The binder covered a mixed surface on an archaeal nicotinamide-nucleotide adenylyltransferase: a patch of proline, leucine and tryptophan side chains presented by helices, bordered by charged residues and polar loops. The binder itself was a 70-residue miniprotein. Every structure and binding outcome described here was computed, and none was measured.

Target sequence: MRRAFYIGRFQPFHLGHYSLIKDIARDADEVVIGIGSAQKSHEPKNPFTAGERVMMIKHALEDAGIKHYAIPLEDLQRNAVWVSHIISMTPPFDVVYSNNPLVVRLFQESGILVEQPPMYQREGYSGSEIRKRMLRGEDWKSLVPAAVIDVIDEIDGVNRLKSVSKSDKDYRD

Starting binder sequence: GEEDRRRIFATFLQLLDVMGAANREGIILSPPIEATFMELIEDSGEVEDPDELQRFLDSLAAEYRELKAQ

In the starting model, binder helix 1 laid F9, F12 and L16 against the target around P101 and L102. Helix 2 placed F37, M38 and I41 around target N79, W82 and L102, and the loop after it reached target R9 and R131. The starting design served as the first lead, and each round made a change to the current lead.

Round 1 made E46L, and the predicted effect on binding was a large decrease. In the binder's loop, E46 had formed salt bridges with target R9 and R131 and hydrogen bonds to the backbone of target G127 and S128. The variant could not be placed reliably on the target, so its contacts were unknown. Leucine can make neither kind of bond, and a greasy side chain probably suited this polar, positively charged site poorly.

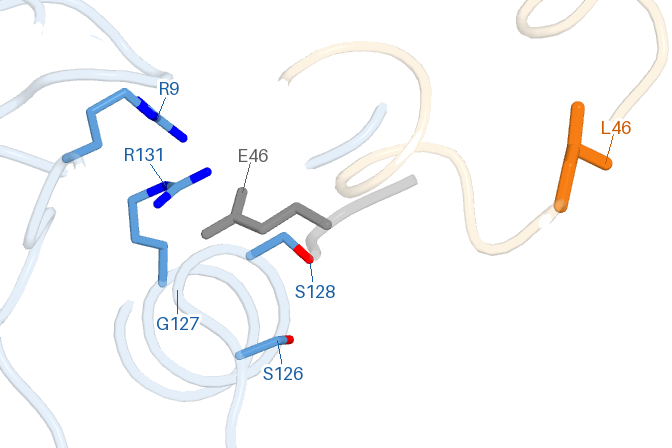
E46L laid onto the earlier pose, with the old side chain gray, the new one orange, and target R9, S126, G127, S128 and R131 blue. The close-ups each come from a single predicted structure, whose polar contacts are dashed; a bond that most other predictions lack is treated as absent in the text.

With L16A in round 2, the predicted strength of binding grew greatly. On helix 1, L16 had rested against target P101, L102 and R105. Alanine stayed against R105 and added a hydrogen bond to it from its own backbone. Elsewhere, binder L13 reached target P101, binder M38 reached target L76, and binder R24 formed a salt bridge with target E109. The smaller side chain seemingly let the helix settle more closely. The L16A variant became the current lead.

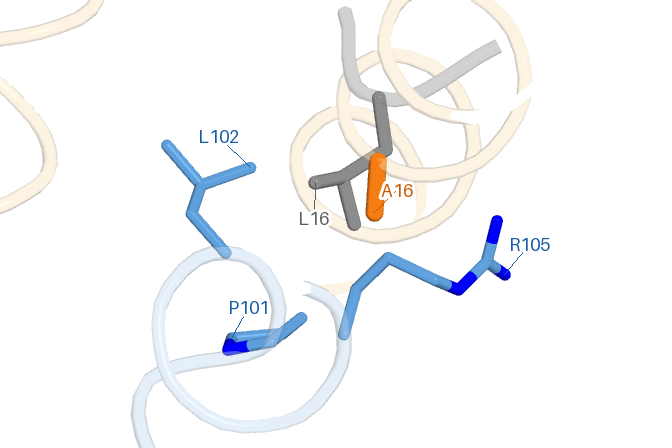
L16A beside target P101, L102 and R105.

In round 3, the L40P variant's modelled recognition of the target was far poorer. The backbone of binder L40, in helix 2, had hydrogen-bonded to target N100. Proline instead lay against target Y6 in a shifted pose. Binder N23 and E34 lost their hydrogen bonds to target N79, which bonded to the backbone of binder P31 and I33 instead. Proline lacks an amide hydrogen and restricts the backbone, so it may have distorted the helix.

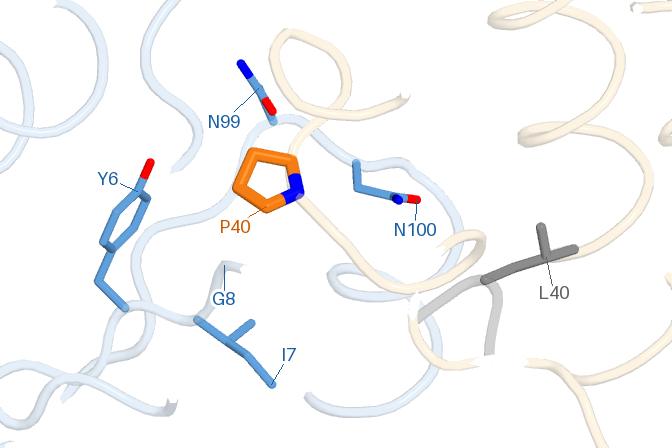
L40P with the old binder laid onto the new pose, near target Y6, I7, G8, N99 and N100.

Round 4 gave the D43Y variant, which was predicted to associate about as readily as the current lead. Binder D43, in the loop, had formed a salt bridge with target R9. Tyrosine still lay against R9 but exchanged the charge pair for a hydrogen bond to target N46. Either the exchange was even or this salt bridge contributed little. The change was not kept.

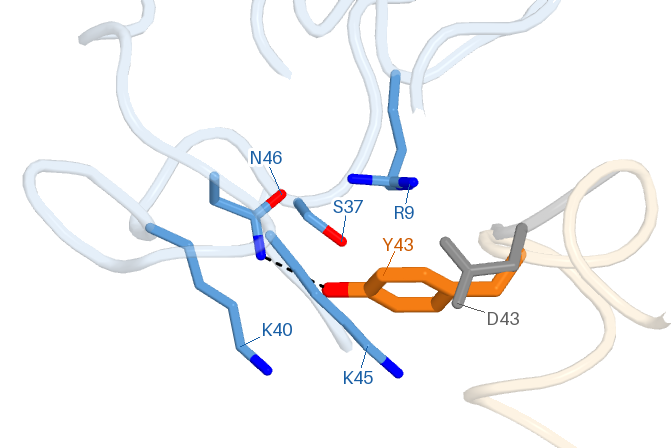
D43Y among target R9, S37, K40, K45 and N46.

Round 5 set E34D against the current lead, and its computed binding was inferior. On helix 2, both glutamate and aspartate touched target R78 and hydrogen-bonded to the side chain and backbone of target N79, so the local contacts did not explain the loss. Farther along, binder E42 and E46 gained contacts with target R9, while binder L40 lost its backbone bond to target N100. The shorter side chain may have held N79 only by pulling the helix out of place.

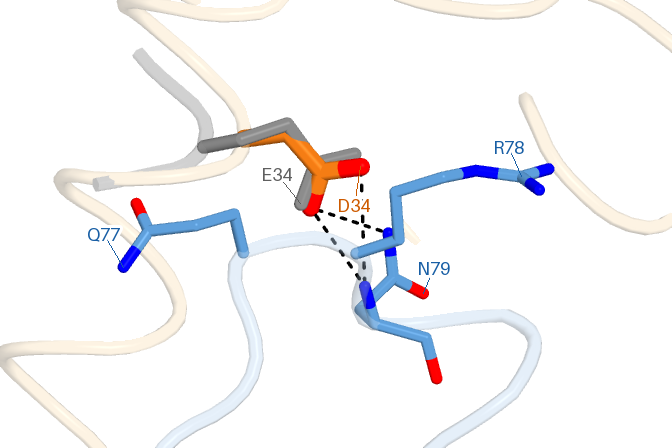
E34D next to target Q77, R78 and N79.

For E42I in round 6, the predicted effect was an increase in binding. Binder E42, at the end of helix 2, had touched target G36 while sitting near the like charge of target D75. Isoleucine kept the G36 contact and also nestled against target R9 and W82. On helix 1, A16 gained contact with target P101, and M19 with target L102 and R105, although binder F37 left target N79. Relief of repulsion and better nonpolar packing probably both helped. L16A/E42I became the current lead.

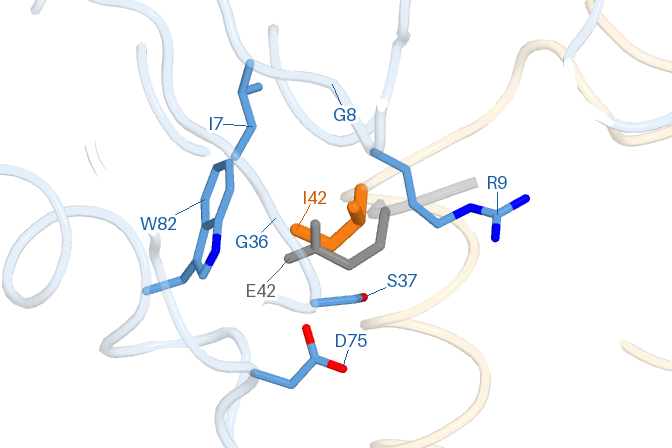
E42I with target R9, G36, D75, W82 and their neighbours.

With F12L in round 7, binding was predicted to persist at about the same strength. On helix 1, F12 had covered target P101 and L102, whereas leucine reached only P101. Binder L40 picked up a contact with target L102, which may have compensated. The aromatic ring appeared dispensable, but the lead retained F12.

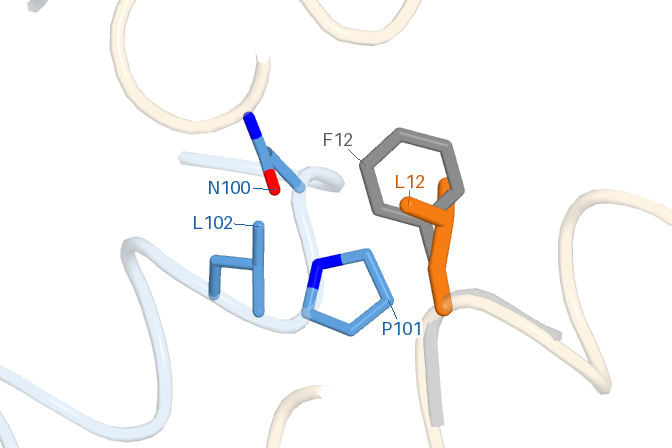
F12L beside target N100, P101 and L102.

In the L40F variant of round 8, predicted recognition of the target was poorer. Unlike proline, phenylalanine preserved the backbone hydrogen bond to target N100. However, binder A16 lost touch with target P101 and L102, and binder M19 with L102. New contacts, including binder I28 with target R78 and binder F37 with target N79, apparently did not make up for this. The bulkier ring may have nudged helix 1 off the hydrophobic patch.

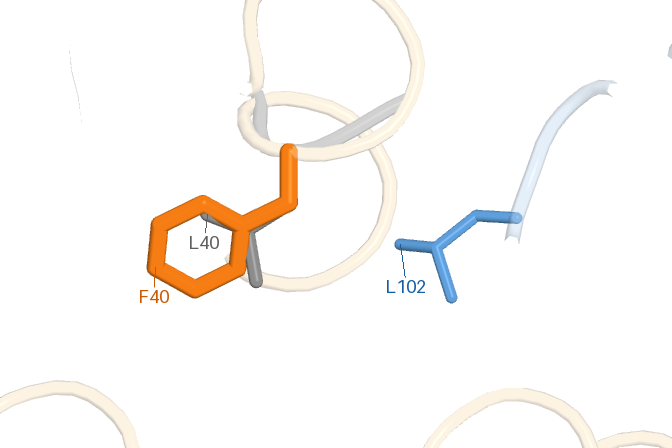
L40F next to target L102.

Round 9 produced R24H, which was expected to associate far less readily than the current lead. Binder R24, on helix 1, had paired with target E109, despite lying near the positive charge of target R105. Histidine made no lasting contact with the target. The pose shifted, binder A16 lost target P101 and its backbone bond to R105, and binder M19 lost target L102. Shorter and mostly neutral, histidine probably could not tether this part of the helix.

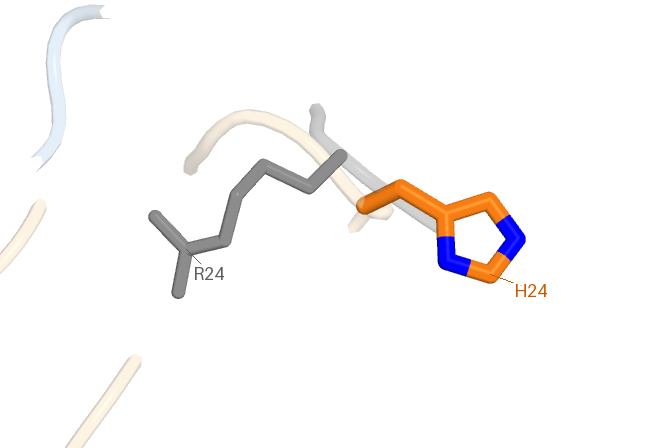
R24H with the old binder laid onto the new pose and no target residue close enough to be drawn.

When R24V was compared with the current lead in round 10, its modelled binding was far inferior. The prediction gave no trustworthy placement from which to read new contacts. Valine cannot replace the salt bridge to target E109, and its branched side chain is a poor helix former. Together with R24H, this suggested that the binder relied on arginine's reach and charge here.

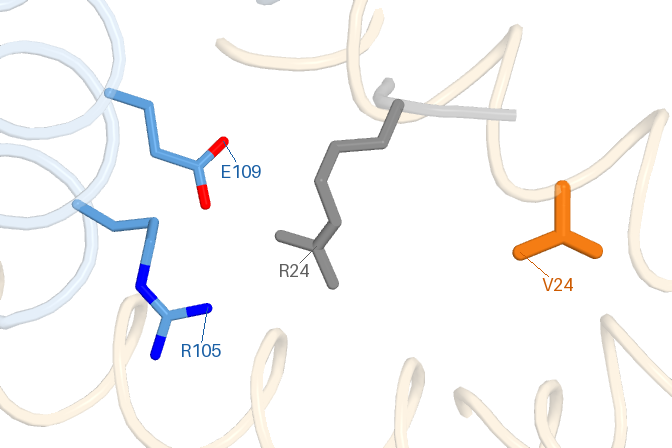
R24V laid onto the earlier pose, with target R105 and E109.

Round 11 introduced L15Q, and the computed result was a large drop in binding. Leucine and glutamine at this helix 1 position both merely grazed target L102. The losses came elsewhere: the hydrogen bonds from binder A16 to target R105 and from binder N23 to target N79, and the contact of binder I42 with target W82. Since both helices were affected, L15 plausibly supported the binder's own hydrophobic core, where a polar amide would fit badly.

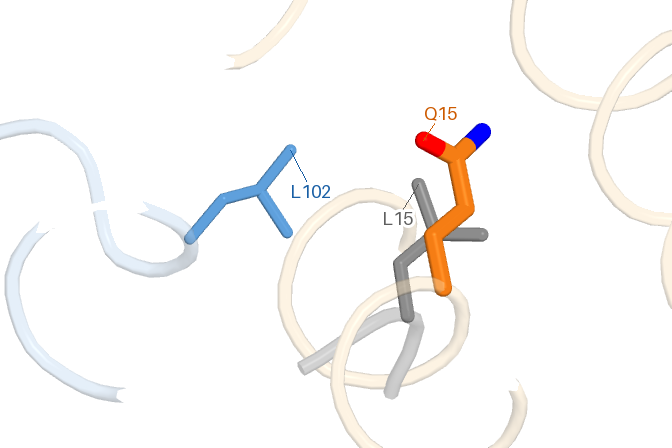
L15Q near target L102.

For R5V in round 12, the predicted strength of binding held roughly steady. Early in helix 1, R5 had no persistent contact with the target, and valine only brushed target R122. Binder E48 lost a hydrogen bond to target S128 at no evident cost. The position seemed peripheral, and the change was not carried forward.

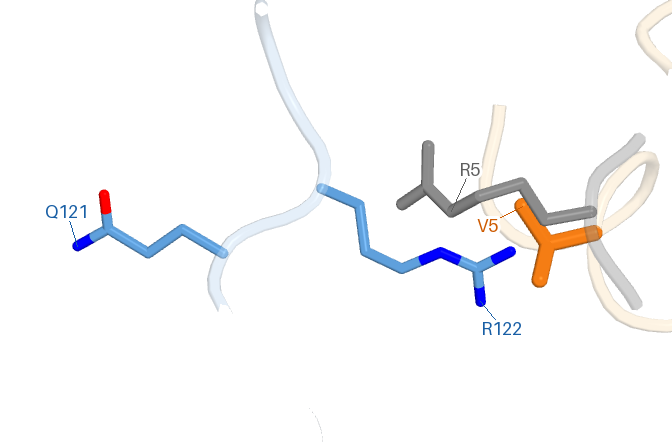
R5V near target Q121 and R122.

In round 13, the G20W variant's predicted recognition of the target was essentially intact. On helix 1, glycine had scarcely reached target R105 and E109, while tryptophan lay against both. Binder R24 lost its salt bridge to E109, but also its unfavorable closeness to R105. The new packing may have stood in for the salt bridge, a substitute that R24H and R24V lacked. The lead kept G20.

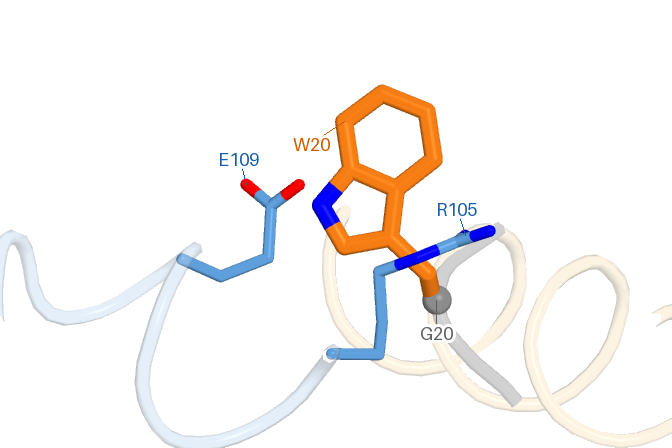
G20W beside target R105 and E109.

The S44A variant of round 14 was modelled to associate about as readily as the current lead. In the binder's loop, serine and alanine both rested against target N100, suggesting that the hydroxyl added little. The hydrogen bond from binder E48 to target S128 again disappeared without a clear penalty. The lead was unchanged.

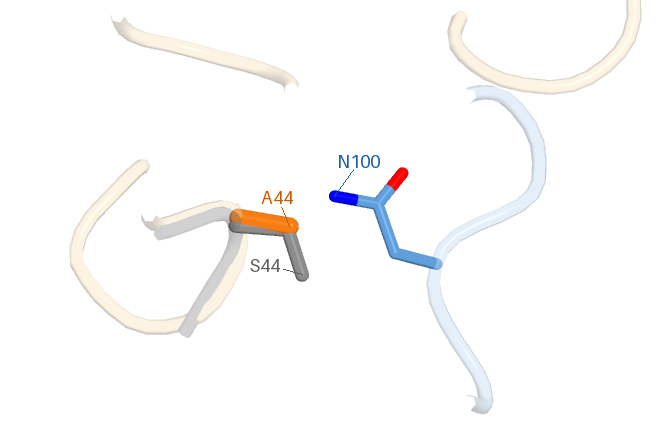
S44A next to target N100.

Round 15 set E46S against the current lead, and the two were practically indistinguishable in predicted binding. Serine only skimmed target R9, giving up the salt bridges to target R9 and R131 and the bonds to the backbone of target G127 and S128. Those contacts therefore seemed dispensable, and the E46L result more likely reflected leucine's greasy bulk than the missing charge, though the two changes were made on different leads. E46 was retained.

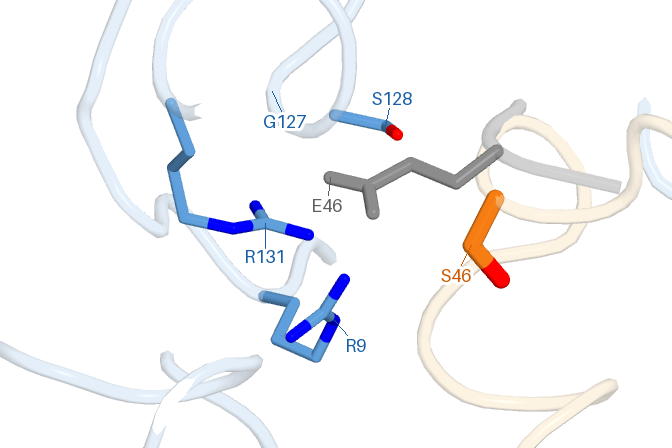
E46S among target R9, G127, S128 and R131.

The best design overall was L16A/E42I, which was predicted to bind far better than the start.

Final binder sequence: GEEDRRRIFATFLQLADVMGAANREGIILSPPIEATFMELIIDSGEVEDPDELQRFLDSLAAEYRELKAQ

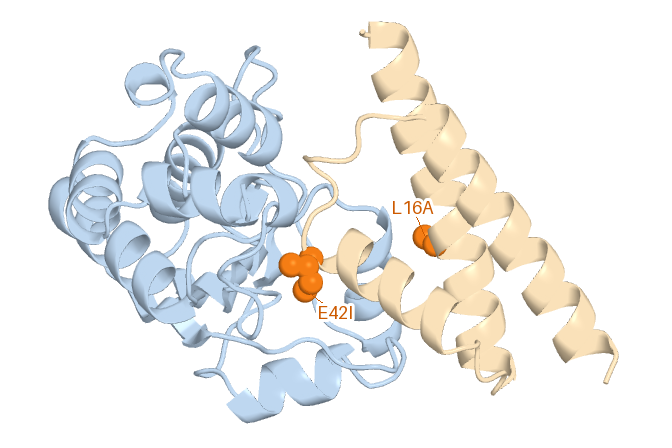
The whole final complex, with the target pale blue, the binder pale orange, and the L16A/E42I side chains as orange spheres.

The predictions favored a binder that covered target P101, L102, L106 and W82 with nonpolar side chains, including binder M19, F37, M38 and I41, though these were never varied. They preferred a small residue at binder position 16, against target R105, and a hydrophobic one at position 42, against target W82. Around this centre, they favored arginine at binder position 24 to reach target E109, glutamate over aspartate at 34 to hold target N79, and leucines at 15 and 40, probably to keep the helices seated.

Binder positions 5, 12, 20, 43 and 44 tolerated the changes tried, and 46 accepted a small polar residue. The features to avoid in the binder, by these predictions, were bulk at 16, an acid at 42 beside target D75, a polar residue at 15, proline or an aromatic ring at 40, a shorter uncharged residue at 24, and leucine at 46.